Designing a minibinder against an HNH endonuclease 5 domain

A methionine juts from one of the target's helices, and the first helix of a 71-residue minibinder is modelled lying across it. The target is an HNH endonuclease 5 domain-containing protein from Hyphomicrobiales, possibly just one domain of it.

Target sequence: MVDTTGICCICGTEGKLSFEHVPPAAAFNDHRVFEADIEKLMEGKWAPGERPTEGSWKQRGAGRYSLCGKCNNDTGSWYGESYVQVAKQAMHLLYRSNGNLSLAYPYGMFPLRFLKQVVTMFFSACGPGLQEKNPDLVRFVLNRDTRQFPPKFQFFAYLHHPESAAIRQSGLTGMKKGPNKQHVFSEIAFPPFGLIMSVDGHPPVDHRLCNITNLSEYTYRAWDIVYLKLPVLHVTTVLPGDFRTIDEVNKDITENRKVGDLLLNAPISG

Starting binder: MPYFDDEDFEEYRRLYREFRRLVREYRREYGGNTFDILDLLMEFLMSLEDEDIDIGINLNDDDKIIFPDPD

Predicted starting complex, target first:
Amino acid sequence: MVDTTGICCICGTEGKLSFEHVPPAAAFNDHRVFEADIEKLMEGKWAPGERPTEGSWKQRGAGRYSLCGKCNNDTGSWYGESYVQVAKQAMHLLYRSNGNLSLAYPYGMFPLRFLKQVVTMFFSACGPGLQEKNPDLVRFVLNRDTRQFPPKFQFFAYLHHPESAAIRQSGLTGMKKGPNKQHVFSEIAFPPFGLIMSVDGHPPVDHRLCNITNLSEYTYRAWDIVYLKLPVLHVTTVLPGDFRTIDEVNKDITENRKVGDLLLNAPISG
Amino acid sequence: MPYFDDEDFEEYRRLYREFRRLVREYRREYGGNTFDILDLLMEFLMSLEDEDIDIGINLNDDDKIIFPDPD
């Protein structure tokens, strides 16, 4: 029997946890996925560029037993459909695109509700440590009308390229890209979106990412047409924040680029 | 067609394991959750500043990589 008891990743209450889809099931997450532990992959005989044999099929889709029933029901009721509606617009836009490097579009949305759903999902991805250390971010999610949260949290979005081989849901990740370029963030990349939560107040290394933090400036009930120019980025490797195509990764390997760059950006063979 | 020089991938695994070992030692000695060790992570990444390398290190013990159903 799977033990679903633990600490709610939002409210911190210990008890029975419910399954939270990340993203919502209606946002194209209504099919099974194959899930593998990163830690075991790094310790085992996993070959870069292929799907590992060690792992399990999750029949319900991508998600975790991360939230108590109350937090899951409340956030789902308040924010879930708003996220789904934006995802449907983005997916439709991607289907109509033809190799575009970015797509500008006037999204119809409830901007604060969309952002609160994004934050809800990051609580799940990061585990209970995020809620324990950040009560103001908890309040932002659990109070529909609250718009304020610590400025060290910044949120970014991109469009998940249709030809991408992988999905990412990572908790807190530290990244170094060259000398003196360090960034701490979490990433959720699940078609049609990729989402990044920066937790150290620094902009991401990839300047293409679209800052959506200002969606918090709307009220809960506000609906608006929000113009966003989102880059269309490949999710090829298991490394959070790596947007290289398979061709770019292979070129880097062929040119014998530095060890860390090669290791962090290993391709996933299909 | 080969994917990588296995030596390059093993160096990444070595650095990754080294940091994970430091995290476990820190938690054993001082306790703490993932967010308590942010300073340790930043110090480790800065210790590599003389190395012109790119590296990413997950802090969560149970982070997952997810693959869609190919069908």
């Amino acid at each position: 029997m799977v033990d679903t008891t633990g600490i709610c990743c939002i409210c911190g209450t210990e008890g029975k946890l419910s399954f939270e889809h990340v993203p919502p099931a209606a946002a194209f997450n209504d099919h099974r996925v194959f899930e593998a532990d990163i830690e075991k992959l790094m310790e085992g005989k996993w070959a870069p560029g292929e799907r590992p044999t060690e792992g399990s099929w999750k029949q319900r889709g991508a998600g975790r037993y991360s939230l108590c029933g109350k937090c899951n029901n409340d956030t789902g009721s308040w924010y879930g459909e708003s996220y789904v509606q934006v995802a449907k617009q983005a997916m439709h836009l991607l289907y109509r695109s033809n190799g575009n490097l970015s797509l500008a579009y006037p999204y119809g949305m409830f901007p604060l509700r969309f952002l609160k759903q994004v934050v809800t999902m990051f609580f799940s991805a990061c585990g209970p440590g995020l809620q324990e250390k950040n009560p103001d971010l908890v309040r932002f999610v659990l109070n529909r009308d609250t718009r304020q949260f610590p400025p060290k949290f910044q949120f970014f979005a991109y469009l998940h390229h249709p030809e991408s081989a992988a999905i990412r849901q990572s908790g807190l990740t530290g990244m170094k890209k060259g000398p003196n370029k360090q960034h701490v963030f979490s990433e959720i990349a699940f078609p049609p979106f990729g989402l990044i939560m920066s937790v150290d107040g620094h902009p991401p290394v990839d300047h293409r990412l679209c800052n959506i933090t200002n969606l918090s400036e709307y009220t809960y009930r506000a609906w608006d047409i929000v113009y966003l120019k989102l880059p269309v980025l490949h999710v090829t490797t298991v490394l959070p924040g790596d947007f290289r195509t398979i061709d770019e990764v292979n070129k880097d390997i062929t040119e014998n680029r530095k060890v860390g760059d090669l290791l962090l950006n290993a391709p996933i063979s299909g | 067609m080969p994917y990588f020089d296995d030596e390059d991938f093993e160096e990444y695994r070595r650095l990754y394991r080294e940091f994970r070992r430091l995290v476990r030692e820190y938690r054993r000695e001082y306790g703490g959750n993932t967010f308590d060790i942010l300073d340790l992570l930043m110090e480790f990444l800065m210790s590599l500043e003389d190395e012109d390398i790119d590296i990413g290190i997950n802090l969560n013990d149970d982070d997952k990589i997810i693959f869609p159903d190919p069908d």

Every structure and binding change here comes from computer prediction, with nothing measured. Each mutant is built from and compared with the current lead, initially the starting binder. Residues belong to the binder unless marked as the target's.

1. Problem: Are Arg13Ser and Asn58Glu predicted to hurt or help binding? Solution: They hurt. In the current lead, Arg13 on the first helix hydrogen-bonds to the backbone of target Gly44, while Asn58 on the first strand only grazes the target. Serine may be too short for that bond, but the mutant's placement is too uncertain to tell.

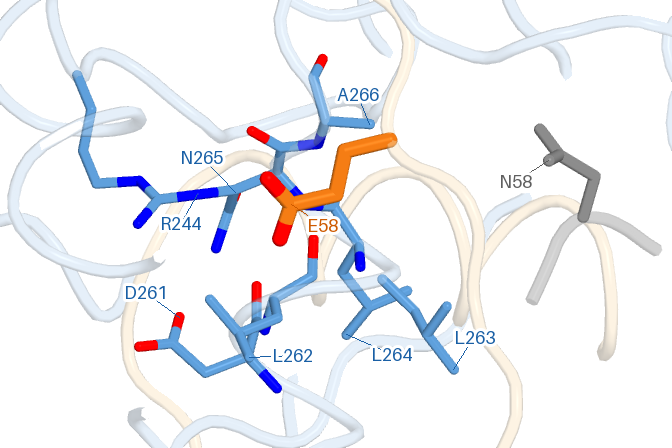
Asn58Glu is overlaid on the earlier pose near target Arg244, Asp261 and Leu262, with the old side chain gray, the new orange and target residues blue. Dashes in these pictures mark polar contacts in a single prediction; the text follows the consensus of the predictions, so the two can differ.

2. Problem: Do Tyr12Leu and Leu59Arg make the modelled association less stable? Solution: Yes, it becomes less stable. Tyr12 rests against target Met42 and Leu263, and loop residue Leu59 meets target Leu172 through both backbone and side chain. No reliable pose emerges, but shrinking one hydrophobic contact and charging another could both be costly.

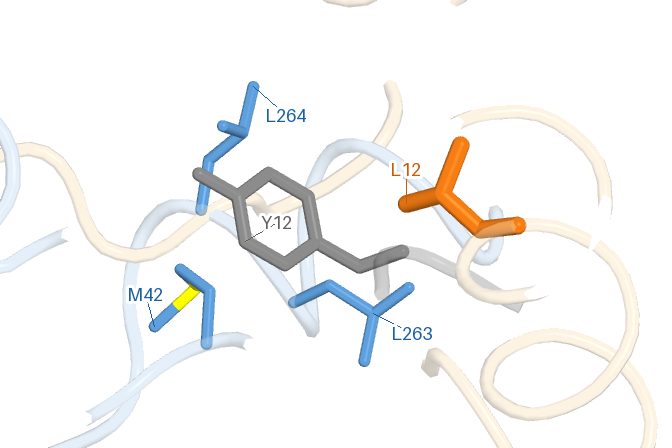
Tyr12Leu is overlaid on the earlier pose beside target Met42 and Leu263.

3. Problem: Do Glu51Lys and Ile65Asp improve predicted binding? Solution: No, binding is worse. Loop residue Glu51 holds target Lys176 through its backbone, which lysine could also do. Ile65, on the second strand, sits against target Ile38 and Val238. Burying aspartate's charge there is the likelier problem, although the mutant's pose is unresolved.

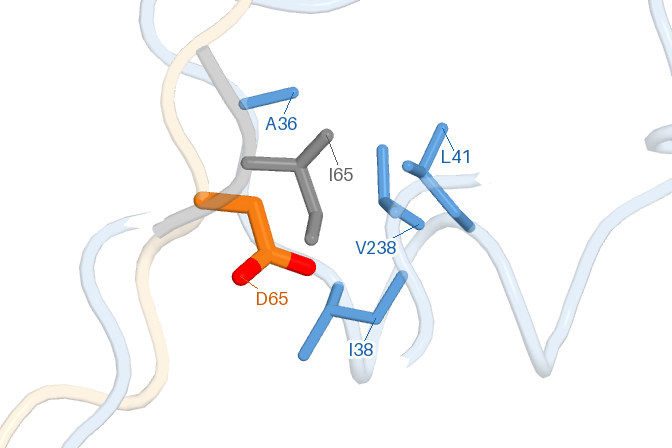
Ile65Asp is shown with target Ala36, Ile38, Leu41 and Val238.

4. Problem: Would the Phe9Tyr, Leu48Ile mutant be a predicted improvement on the current lead? Solution: No, it is a lateral change. Phe9 brushes target Met42, and Leu48 on the second helix leans on target Lys176. Both mutations are conservative, which may explain the tie, but without a trustworthy pose the evidence is weak.

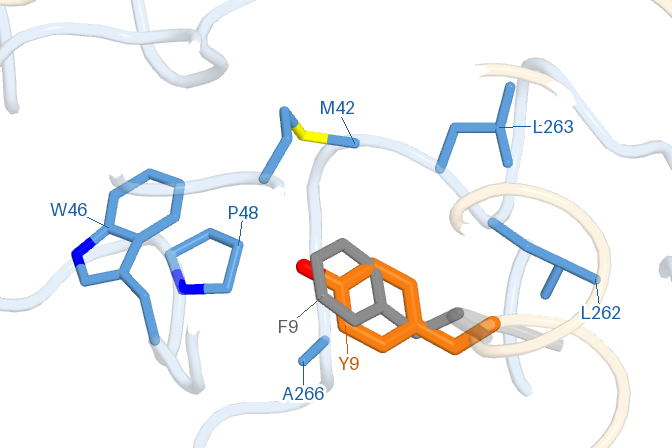
Phe9Tyr is shown with target Met42, Trp46 and Pro48.

5. Problem: Do Lys64Arg and Asp69Leu hurt or help computed binding? Solution: They hurt. Lys64 on the second strand forms a salt bridge with target Asp37, and Asp69 in the tail forms one with target Arg32. Arginine keeps its charge whereas leucine has none, making Asp69Leu the more plausible cause. The mutant's own contacts are uncertain.

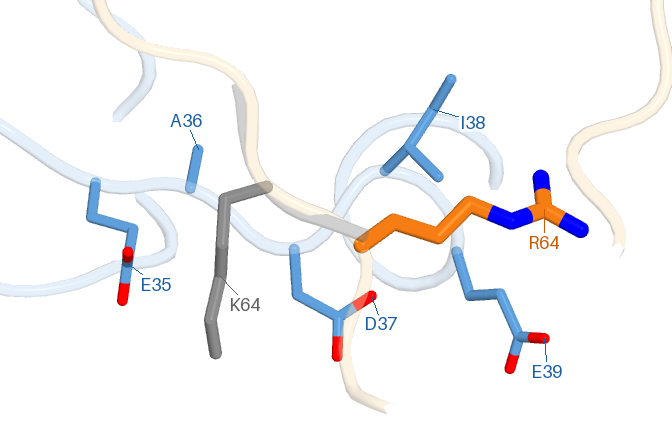
Lys64Arg is shown with target Glu35, Ala36 and Asp37.

6. Problem: Are Glu11Gln, Arg20Glu and Asn33Arg expected to destabilize the complex? Solution: Yes, stability falls. Glu11 touches target Val259, Arg20 pairs with target Glu39, and Asn33 hydrogen-bonds to target Glu132. Reversing the charge at position 20 could turn attraction into repulsion, though no dependable pose confirms this.

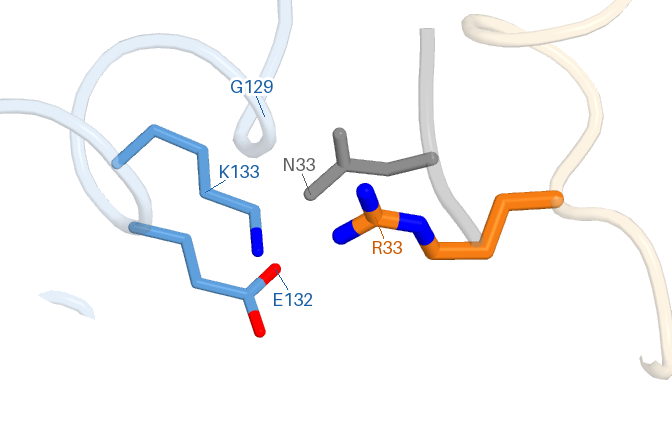
Asn33Arg is overlaid on the earlier pose near target Gly129, Glu132 and Lys133.

7. Problem: Do Phe35Gln and Ile53Thr make the binder bind better in the model? Solution: No, it binds worse. Phe35, on the second helix, nestles among target Gly129, Leu130, Lys133 and Leu172, while Ile53 bonds to target Lys176 through its backbone. The new placement is unclear, but polar glutamine probably replaces the greasy ring poorly.

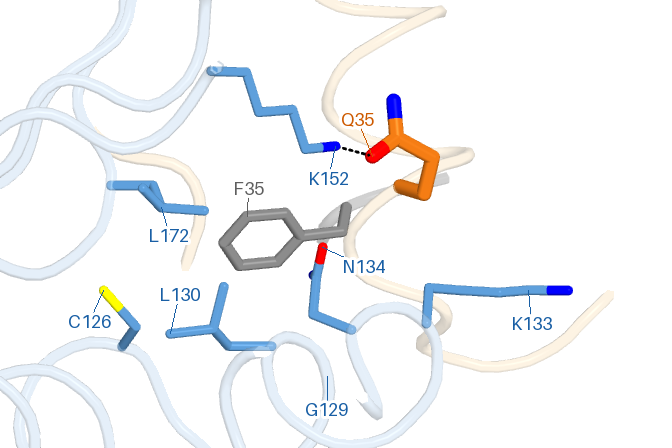
Phe35Gln is shown with target Gly129, Leu130, Lys133 and Leu172.

8. Problem: Would adopting Asp36Tyr and Glu49Gln improve the predicted interaction? Solution: No, it would be a setback. Asp36 on the second helix forms a salt bridge with target Lys133, whereas Glu49 only skims the target. Neutral tyrosine cannot supply that charge pair, a possible explanation given that the mutant cannot be placed reliably.

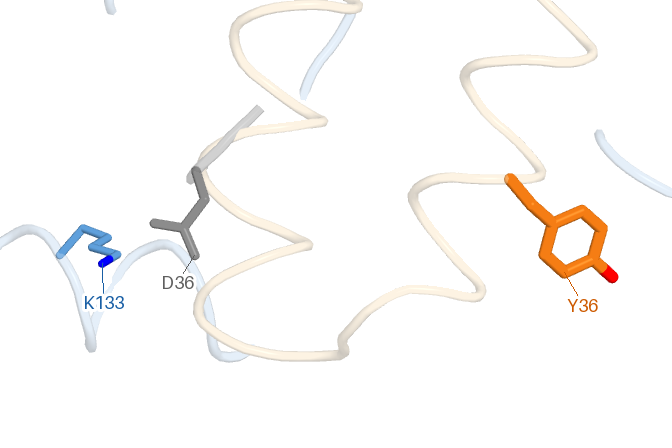
Asp36Tyr is overlaid on the earlier pose beside target Lys133.

9. Problem: Should Pro68Ile and Pro70Val hurt or help modelled binding? Solution: They hurt. In the tail, Pro68 lies against target Ile167 and Pro70 grazes target Trp57. Removing the prolines might loosen this segment, but with no firm pose the contacts leave the loss unexplained.

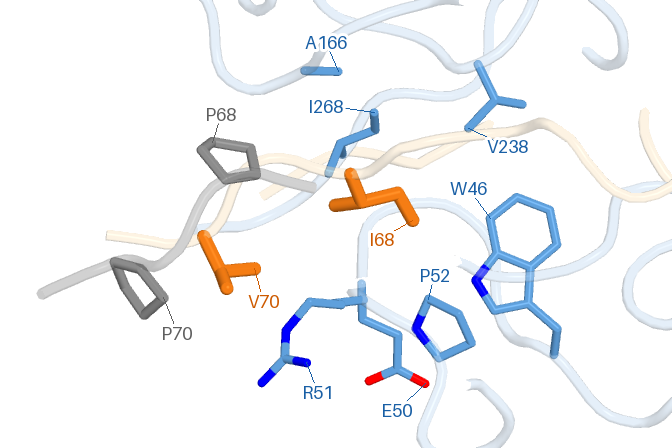
Pro68Ile and Pro70Val are overlaid on the earlier pose near target Trp46, Arg51 and Pro52.

10. Problem: Do Asp5Ser, Phe35Trp and Ile57Leu make the computed association less stable? Solution: No, it becomes more stable, and this mutant becomes the current lead. Trp35 keeps phenylalanine's contacts with target Leu130 and Lys133 and extends to target Asn134, Phe153 and Val199. Ser5 just reaches target Ile253, while position 57 loses its backbone pairing with target Gly174. The larger ring plausibly fills the pocket better, though its contribution is not isolated.

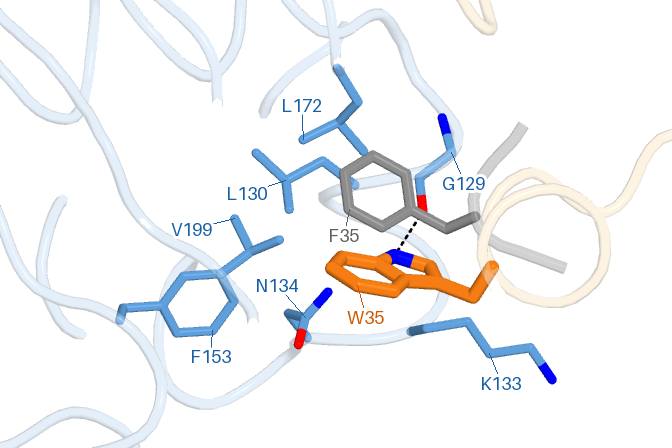
Phe35Trp is shown with target Leu130, Lys133, Asn134, Phe153 and Val199.

11. Problem: Do Ile65Leu and Pro70Arg raise predicted binding? Solution: Yes, binding goes up, and both are carried forward. Leu65 keeps the current lead's backbone bond to target Ala36 and its hydrophobic contacts with target Ile38, Leu41, Trp46 and Val238. Arg70 settles against target Ala165, where proline only grazed target Trp57. Either a subtly better fit or the new tail contact could be responsible.

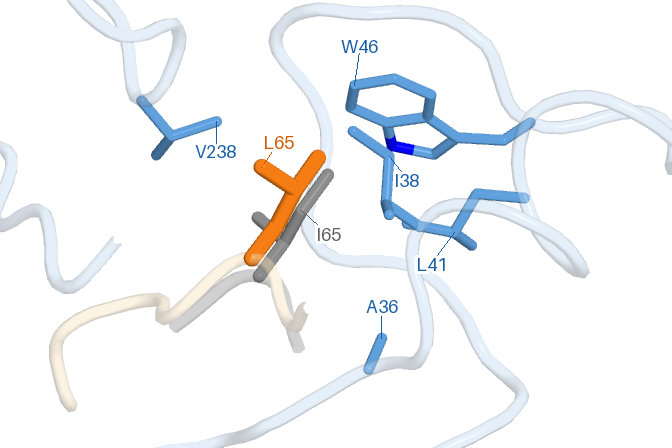
Ile65Leu is shown with target Ile38, Leu41, Trp46 and Val238.

12. Problem: Would the Met46Lys, Glu51Arg mutant be a computed improvement? Solution: Yes, and it takes over as the current lead. Position 46 still only brushes target Gln182, and position 51 keeps its backbone bond to target Lys176. Nearby, Asp52 meets target Pro179, Ile53 pairs with the backbone of target Gly178, and Asp54 gains a salt bridge to target Lys177. The benefit may be indirect, through a better-seated loop.

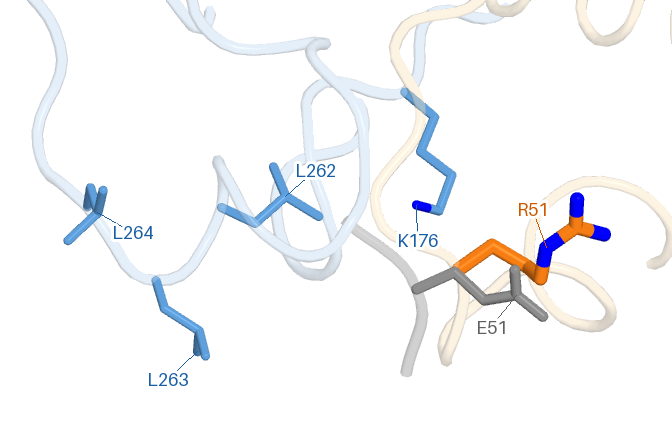
Glu51Arg is shown with target Lys176, Leu262 and Leu263.

13. Problem: Are Phe4Arg, Asp6Arg and Asn58Thr predicted to hurt or help? Solution: They hurt. Position 4 trades contact with target Leu239 for a backbone hydrogen bond to target Asn256, and Met1 loses its hold on target Ile246 and Val249. Position 6 remains without a steady partner, and position 58 leaves target Ile38. A dislodged N-terminus may account for the decline.

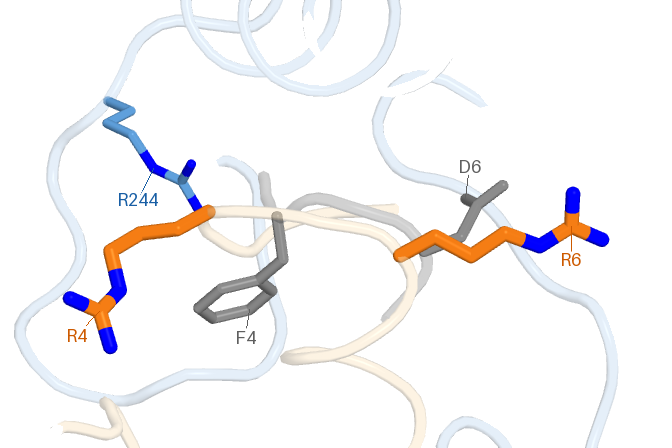
Phe4Arg and Asp6Arg are shown near target Arg244, with the old binder overlaid on the new pose.

14. Problem: Do Phe4Arg and Phe44Tyr destabilize the modelled complex? Solution: No, stability is about the same, and the current lead stays. Arg4 again exchanges target Leu239 for target Asn256, and position 44 has no steady contact either way. Tyr12 now reaches target Leu239, perhaps compensating, so losing Phe4 is not always costly.

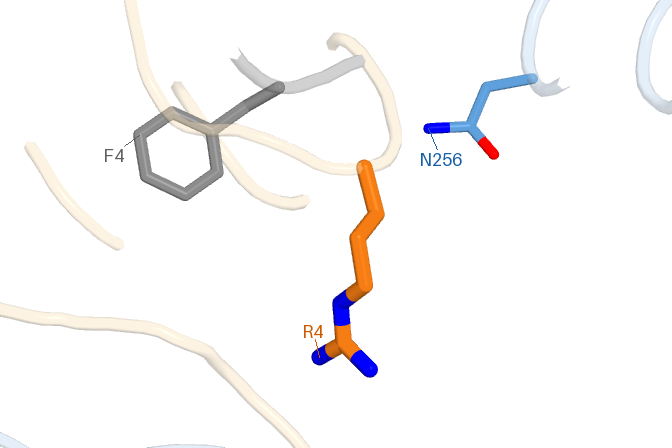
Phe4Arg is shown near target Asn256, with the old binder overlaid on the new pose.

15. Problem: Are Arg17Val and Asn58Thr expected to strengthen binding? Solution: Yes, binding goes up, and both join the current lead. On the first helix, Arg17's hydrogen bond to the backbone of target Met42 gives way to valine lying against target Met42 and Glu43. Position 58 shifts from target Ile38 to target Pro240. These compact side chains may fit more snugly, but Asn58Thr also appears in the weaker mutant 13, so its effect is uncertain.

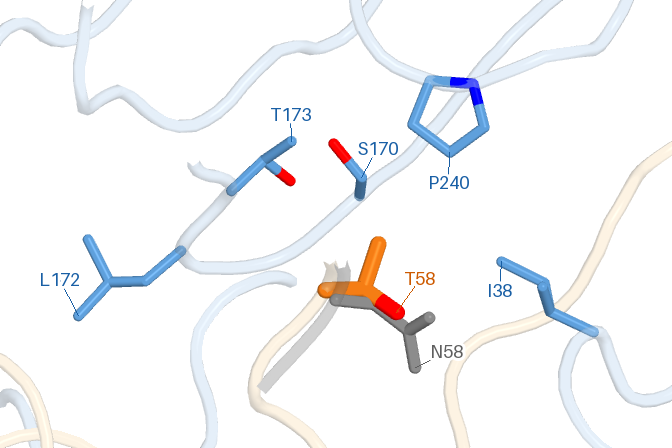
Asn58Thr is shown with target Ile38, Leu172, Thr173 and Pro240.

16. Problem: Would taking Phe4Arg and Leu38Ile improve the predicted interaction? Solution: No, it would be a setback. Arg4 gives up target Leu239 and Arg244 for target Asn256, while Pro2, Tyr3 and Ser5 each lose a contact. Position 38 only skims target Val184 with either side chain. Phenylalanine may help seat the N-terminus, although Leu38Ile could contribute.

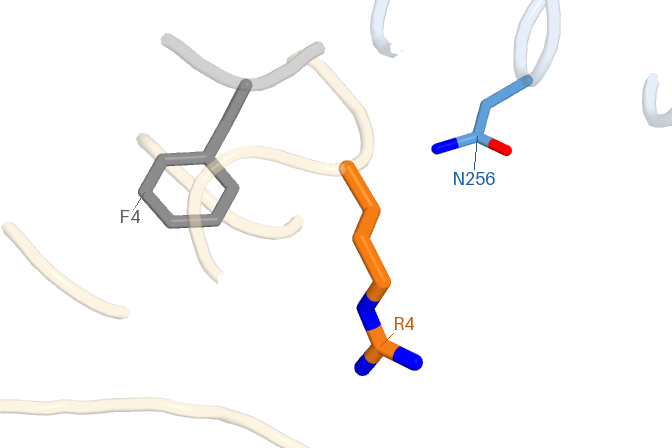
Phe4Arg is shown beside target Asn256, with the old binder overlaid on the new pose.

The best design overall is mutant 15, predicted to bind far better than the start and with a confidently modelled interface. It carries Asp5Ser, Arg17Val, Phe35Trp, Met46Lys, Glu51Arg, Ile57Leu, Asn58Thr, Ile65Leu and Pro70Arg.

Final binder: MPYFSDEDFEEYRRLYVEFRRLVREYRREYGGNTWDILDLLMEFLKSLEDRDIDIGLTLNDDDKLIFPDRD

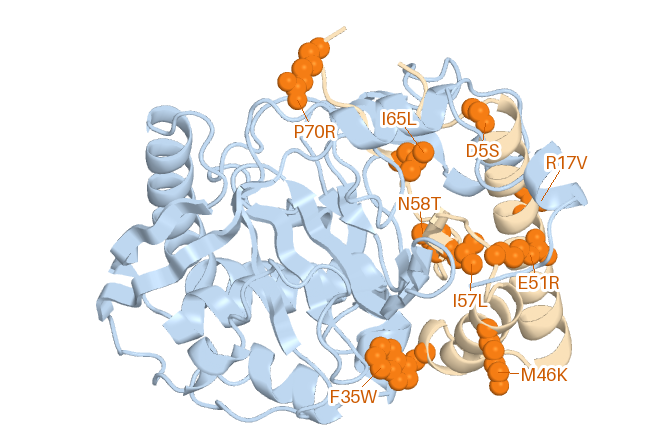
The final complex shows the target in pale blue, the binder in pale orange and the side chains that differ from the start as orange spheres.

The predictions favor a binder that covers several hydrophobic patches: tryptophan at position 35 beside target Leu130, Phe153 and Val199, leucine at 65 beside target Ile38 and Trp46, and leucine at 59 against target Leu172. Phe9, Tyr12, Tyr16 and Val17 surround target Met42, while Phe4 covers target Leu239. Backbone bonds from Ile55, Leu57, Leu65 and Phe67 fasten the strands to the target. The favored charges are complementary, with Arg20 facing target Glu39, Asp36 facing target Lys133, Asp54 facing target Lys177 and Asp69 facing target Arg32.

The predictions argue against polar or charged side chains at 35, 59 and 65, and against removing or reversing the charges at 20, 36 and 69; arginine at 4 never comes with a gain. Because mutations always arrive together, these preferences for individual positions remain inferences.